The target is a SnoaL-like domain-containing protein.

Target sequence: MSNEADAIVSAIIAKWCAGFATLDAAALSSLYAKDAFFFGSNPKLYRGRDGVADYANGLPRWRKPSATFSEVQAAQAGPELINMGATVSFDLAGERPDLVVKMSWVIVREDGDWKIVNHHASGKAPLI

Starting minibinder sequence: SIELTEEEFEEIVEDIARIQGVDLETAREALEEFLERFGDNLEDPEEVVKNFAYIAARHGFFGVEDREVMRRALRKLLRYYRRRRQ

The predicted pose of the binder on its target:
Amino acid sequence: MSNEADAIVSAIIAKWCAGFATLDAAALSSLYAKDAFFFGSNPKLYRGRDGVADYANGLPRWRKPSATFSEVQAAQAGPELINMGATVSFDLAGERPDLVVKMSWVIVREDGDWKIVNHHASGKAPLI
Amino acid sequence: SIELTEEEFEEIVEDIARIQGVDLETAREALEEFLERFGDNLEDPEEVVKNFAYIAARHGFFGVEDREVMRRALRKLLRYYRRRRQ
């Protein structure tokens, strides 16, 4: 019952969490497509691998941050396109209660690899 | 209005970013706007926290409703203000 989309998403999540745990901008940016769109923890749209590296380099240097994905759903929308939705809980080295966000990725085949082409994080609280 | 040294300003920015879970540039921009709009009167810590939460929401911070977290992030600002009053 587990399908190829679930395996692909799980592999990307594992690498993403590993890169985040060390705040490794190069490791994180390598997971993204050349023309990726990235909305993270601020209102700025970051573009491409350089944009993702800029985002990661602008984060505080927490000692042992971690991210945990849960409620992960993946749907293959085409032979080279996967939608992912998830909840992500951030432990910022005990600086606050875990910060929980909604996360969506669009993942595409690019140059023989699966890459995140769209990354959107937002808070879970209702707007109104 | 409060006068912070560059070091004091950056210490507060770093606390905001680390404790609120945002990037340093967003934290800096929020603190700059906050001080511009509300920096003339920082006497009531509850009002400081409330007003900064309003500014932080405008800058896209997640989790601004947790006022205790926000108060921790602003501890140095409030401390430096009290020292200046003496």

The structures and binding effects described here, however plausible, are computed predictions rather than measurements.

Problem 1. Binder R18 rests against target W62 and E95, with a backbone hydrogen bond to the first and a salt bridge to the second. Binder V22 only grazes target S41 and P60. Can R18→N + V22→M be regarded as beneficial for engaging the target?

Solution. No, the pair is predicted to be detrimental and is dropped. No reliable placement on the target emerges. Losing arginine's reach and charge may contribute, but neither mutation is tested alone.

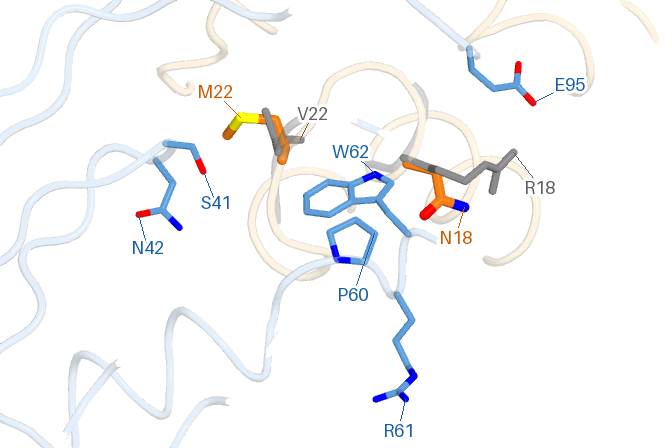
R18→N + V22→M near target S41, P60, W62 and E95, with old side chains gray, new ones orange and target residues blue. Each close-up shows one of several predicted models, with close polar atoms joined by dashes; some don't hold up in repeat predictions, and the text doesn't count them.

Problem 2. Binder loop residue G21 lightly brushes target S41, W62, L92 and L99, while K50, in binder helix 3, makes no lasting contact. Would G21→M + K50→R change how the binder holds the target?

Solution. Yes, it is predicted to bind more strongly, and both mutations are carried forward. M21 nestles among target F20, W62, F90, L92 and L99 and makes a backbone hydrogen bond to S41. Binder R50 stays out of contact, so filling this hydrophobic pocket is the likelier cause.

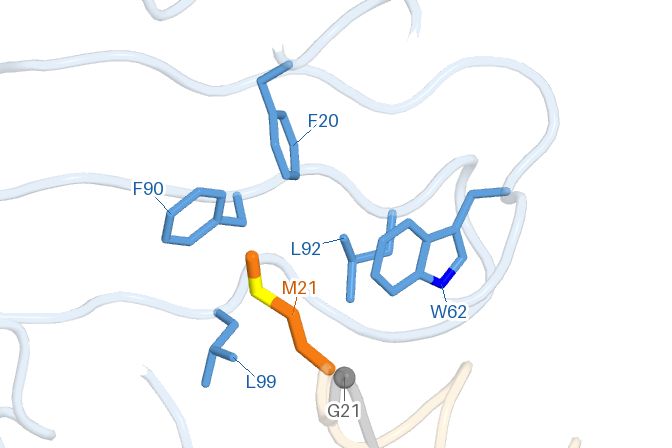
G21→M beside target F20, W62, F90, L92 and L99.

Problem 3. Binder M21 now occupies that pocket, and A56, in binder helix 3, has no stable contact. Up, down or flat: predicted binding after M21→V + A56→L?

Solution. Down, so neither is kept. V21 still meets target W62, L92 and L99 but not F20 or F90, and binder L56 adds no contact. Valine is probably too short to fill the pocket.

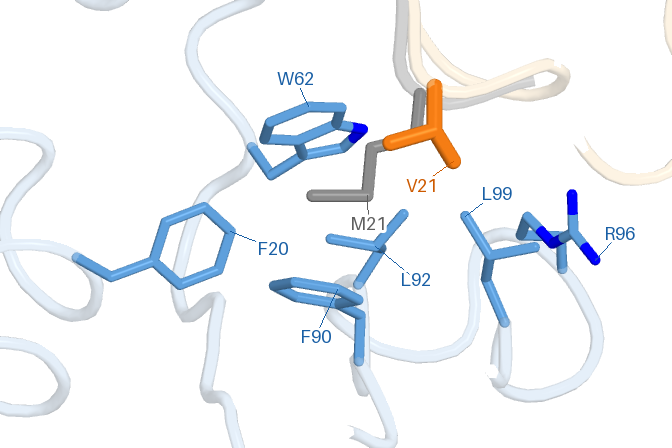
M21→V with target F20, W62, F90, L92 and L99.

Problem 4. V69, in binder helix 4, lies against target R96 and P97, and binder M21 sits in the pocket. Is M21→V + V69→K harmful or helpful?

Solution. Very harmful, the prediction suggests, and the pair is discarded. The binder has no dependable docked position. Since V21 docks in the previous trial, a charged lysine near target R96 may add to the damage.

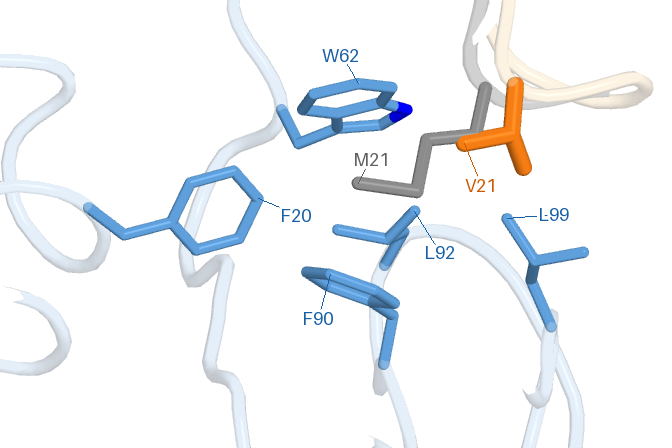
M21→V amid target F20, W62, F90, L92 and L99.

Problem 5. L24, in binder helix 2, shares a backbone-to-backbone hydrogen bond with target G58, while binder M21 fills the pocket. What happens to affinity with M21→Q + L24→T?

Solution. Predicted affinity falls sharply, and the best design so far stands. The modelled complex is too uncertain for its contacts to divide the blame.

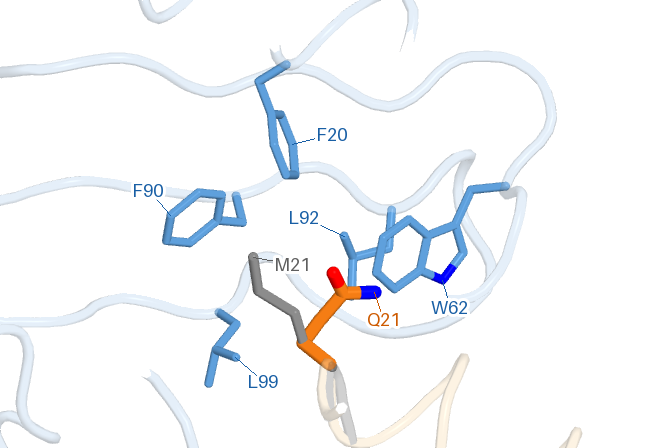
M21→Q, laid onto the earlier design's pose, with target F20, W62, F90, L92 and L99.

Problem 6. Binder R18 touches target P60, R61 and W62 and pairs with E95, and binder M21 also meets W62 in the pocket. Is R18→E + M21→R expected to increase affinity?

Solution. No, a large decrease is expected, and both are rejected. No convincing bound arrangement appears. Plausibly, glutamate repels target E95 while arginine brings charge into a greasy site.

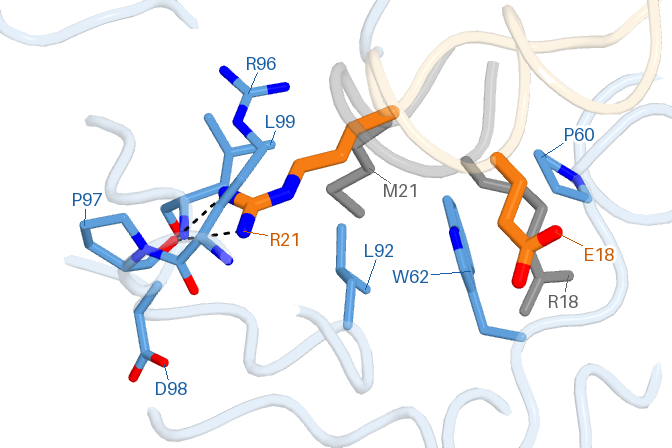
R18→E + M21→R near target P60, W62, L92, R96 and L99.

Problem 7. Binder M21 contacts the aromatic rings and leucines of the target pocket. Can M21→Q alone be regarded as beneficial?

Solution. No, it is computed to be highly detrimental, so methionine stays. The binder cannot be placed with confidence. Glutamine is about as long as methionine, which suggests that the trouble is burying its polar amide.

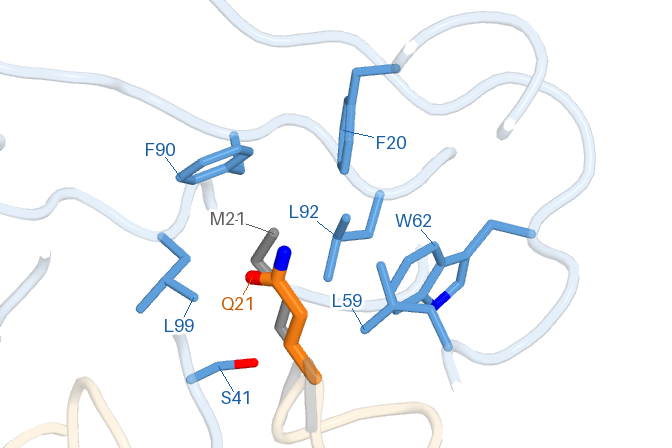
M21→Q among target F20, S41, W62, F90 and L99.

Problem 8. A17, in binder helix 1, leans on target P60. Would A17→I leave the binder binding any differently from the best design so far?

Solution. Yes, more weakly in the prediction, so alanine remains. I17 still meets target P60, but binder R18 loses its packing against target P60 and W62. The bulkier side chain may displace its neighbour.

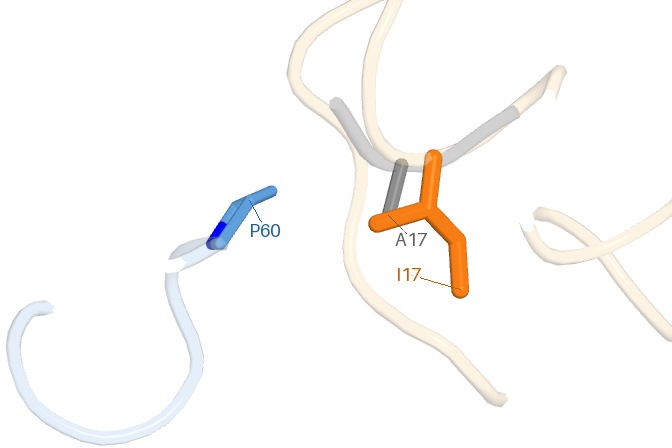
A17→I next to target P60.

Problem 9. Binder loop residue F62 lies against target G40, S41, L99, V101, A121 and S122. Does modelled binding go up, go down or stay flat after F62→S?

Solution. Down, and phenylalanine is retained. S62 merely skims target G123. Small, polar serine apparently cannot cover the surface that the ring does.

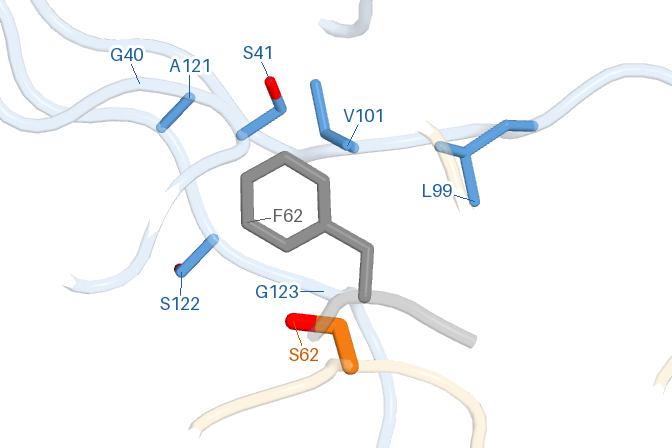
F62→S with target G40, S41, L99, V101, A121, S122 and G123.

Problem 10. Binder M21 is surrounded by target F20, W62, F90, L92 and L99. Is M21→K harmful or helpful?

Solution. Severely harmful, by prediction, and it is not adopted. No trustworthy complex results. Lysine is long and flexible like methionine, but its charge is probably costly to remove from water.

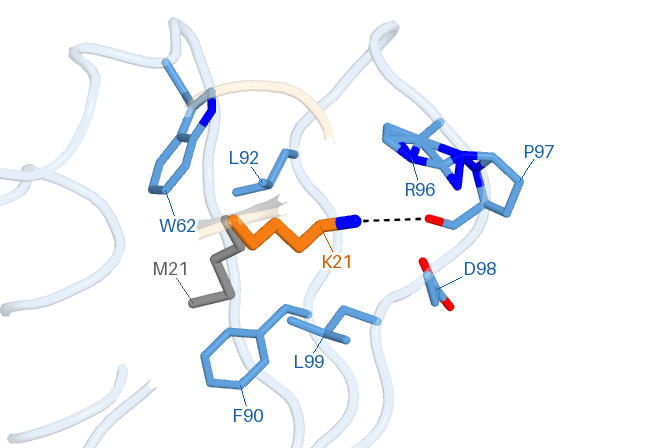
M21→K near target W62, F90, L92, R96 and L99.

Problem 11. I19, in binder helix 1, makes a backbone hydrogen bond to target R96, and binder M21 holds the pocket. What happens to affinity when I19→T + M21→G is introduced?

Solution. Computed affinity falls, and the pair is set aside. The backbone bonds to target R96 and S41 survive, but glycine leaves the pocket empty, the likely source of the loss.

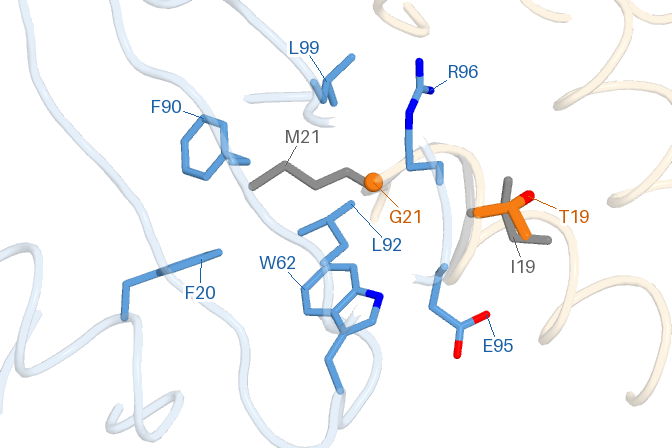
I19→T + M21→G with target F20, W62, F90, R96 and L99.

Problem 12. Binder loop residue E65 rests on target A125, while binder M21 reaches target F20 and F90 in the pocket. Is M21→I + E65→T expected to increase affinity?

Solution. No, a decrease is expected, and neither goes forward. I21 contacts target W62, L92, R96 and L99 but, like valine, misses both phenylalanines. Binder T65 only brushes target A125, P126 and L127. Either loss of packing could matter.

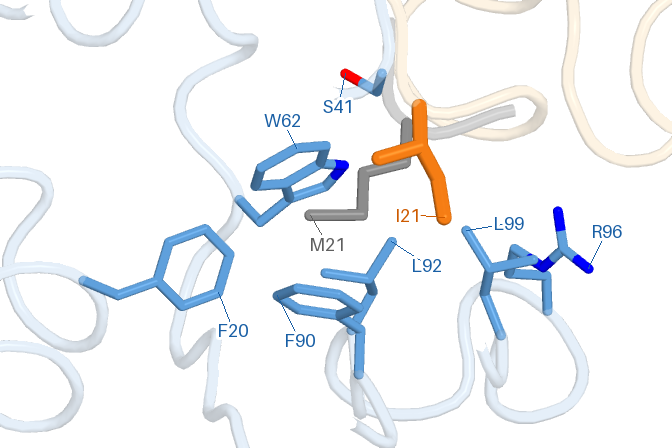
M21→I beside target F20, W62, F90, L92, R96 and L99.

Problem 13. Binder I19 engages target R96 through a backbone hydrogen bond. Can I19→T on its own be regarded as beneficial?

Solution. Yes, it is predicted to be beneficial and joins the best design so far. T19 keeps that bond. Binder M21 gains packing on target S41, and binder D23 on target N42, while binder A17, L24 and T26 lose contacts. These trades offer no clear explanation, but the result points to M21→G as the liability in trial 11.

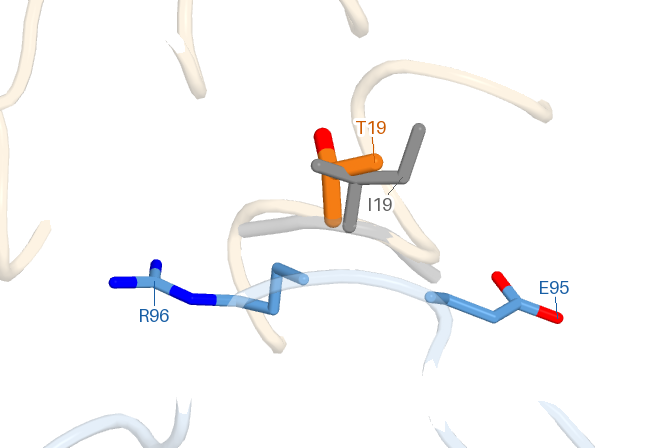
I19→T beside target E95 and R96.

Problem 14. Binder M21 touches the pocket and target S41, while its loop neighbour V22 grazes target S41, N42 and P60. Would M21→G + V22→T make the binder bind any differently?

Solution. Yes, far more weakly as modelled, so both are dropped. T22 hydrogen-bonds to the backbone of target S41, but this seems a poor exchange for the vacated pocket.

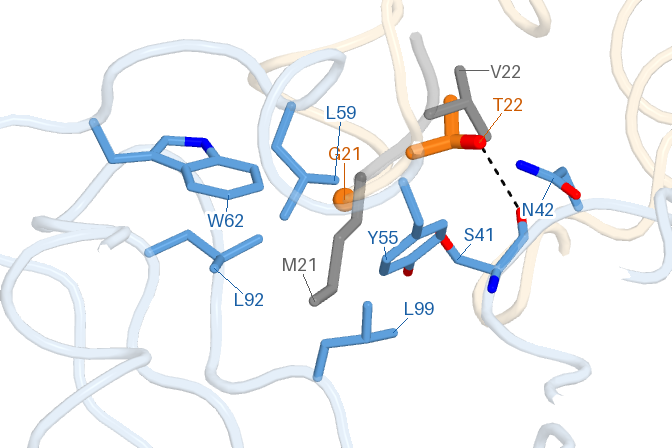
M21→G + V22→T with target S41, N42, W62, L92 and L99.

Problem 15. Binder loop residue G63 makes only glancing contact with target L99. Up, down or flat: predicted binding after G63→Y?

Solution. Far down, and glycine stays. Y63 scarcely meets target R96, L99 and K124, and binder E65 loses its packing on target A125. The contacts do little to explain so large a drop, though the loop may need glycine's flexibility.

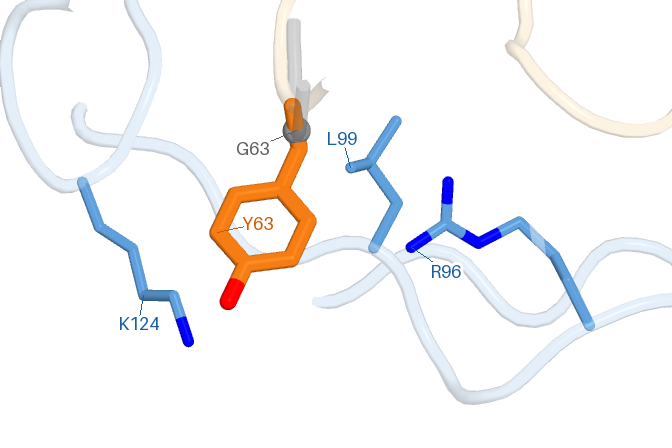
G63→Y near target R96, L99 and K124.

Problem 16. Q20, in binder helix 1, makes only glancing contact with target R96. Is Q20→Y harmful or helpful?

Solution. Very helpful, the prediction suggests, and it is carried forward. Y20 only skims target S41, R96 and L99, so direct contacts do not explain the gain. The ring might steady the neighbouring binder loop that carries M21.

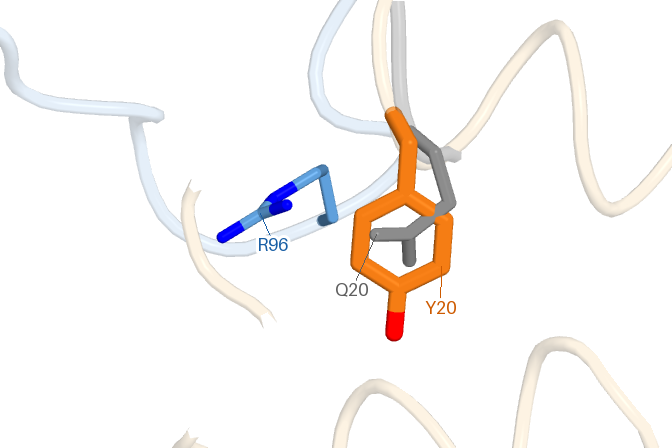
Q20→Y next to target R96.

Problem 17. Binder R18 lies against target P60 and W62, with a backbone hydrogen bond to W62 and a salt bridge to E95. What happens to affinity with R18→F?

Solution. Predicted affinity holds about steady, and arginine is kept. F18 loses the salt bridge but preserves the other contacts and also packs against target R61. The added packing may offset the lost charge pair.

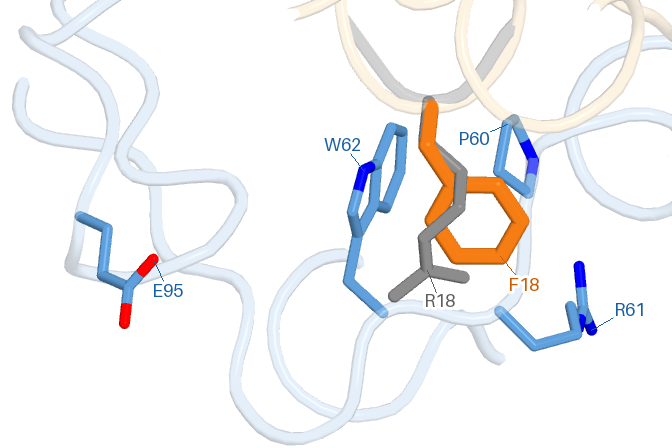
R18→F with target P60, R61, W62 and E95.

The best design overall carries I19→T + Q20→Y + G21→M + K50→R. Its interface is modelled with confidence, and it is predicted to bind far better than the starting design.

Final sequence: SIELTEEEFEEIVEDIARTYMVDLETAREALEEFLERFGDNLEDPEEVVRNFAYIAARHGFFGVEDREVMRRALRKLLRYYRRRRQ

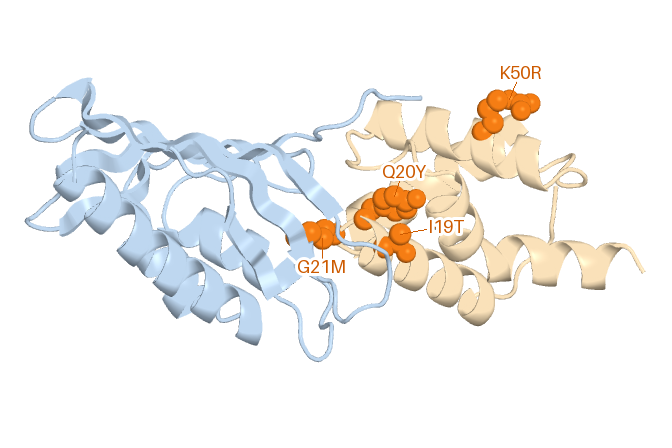
The whole final complex, with the target pale blue, the binder pale orange and side chains that differ from the start as orange spheres.

Above all, the predictions favor a long, unbranched, nonpolar side chain at binder position 21, where methionine fills the pocket of target F20, W62, F90, L92 and L99. Glycine leaves it empty, valine and isoleucine fall short, and polar or charged residues are the ones most to avoid. Binder F62 provides a second anchor near target V101 and A121, where serine is a poor substitute.

In binder helix 1, the predictions favor a small residue at 17, arginine or phenylalanine at 18 to cover target P60 and W62, and, for less evident reasons, threonine at 19 and especially tyrosine at 20. They also favor keeping glycine over bulky tyrosine at binder position 63 and, more tentatively, valine over lysine at binder position 69, beside target P97.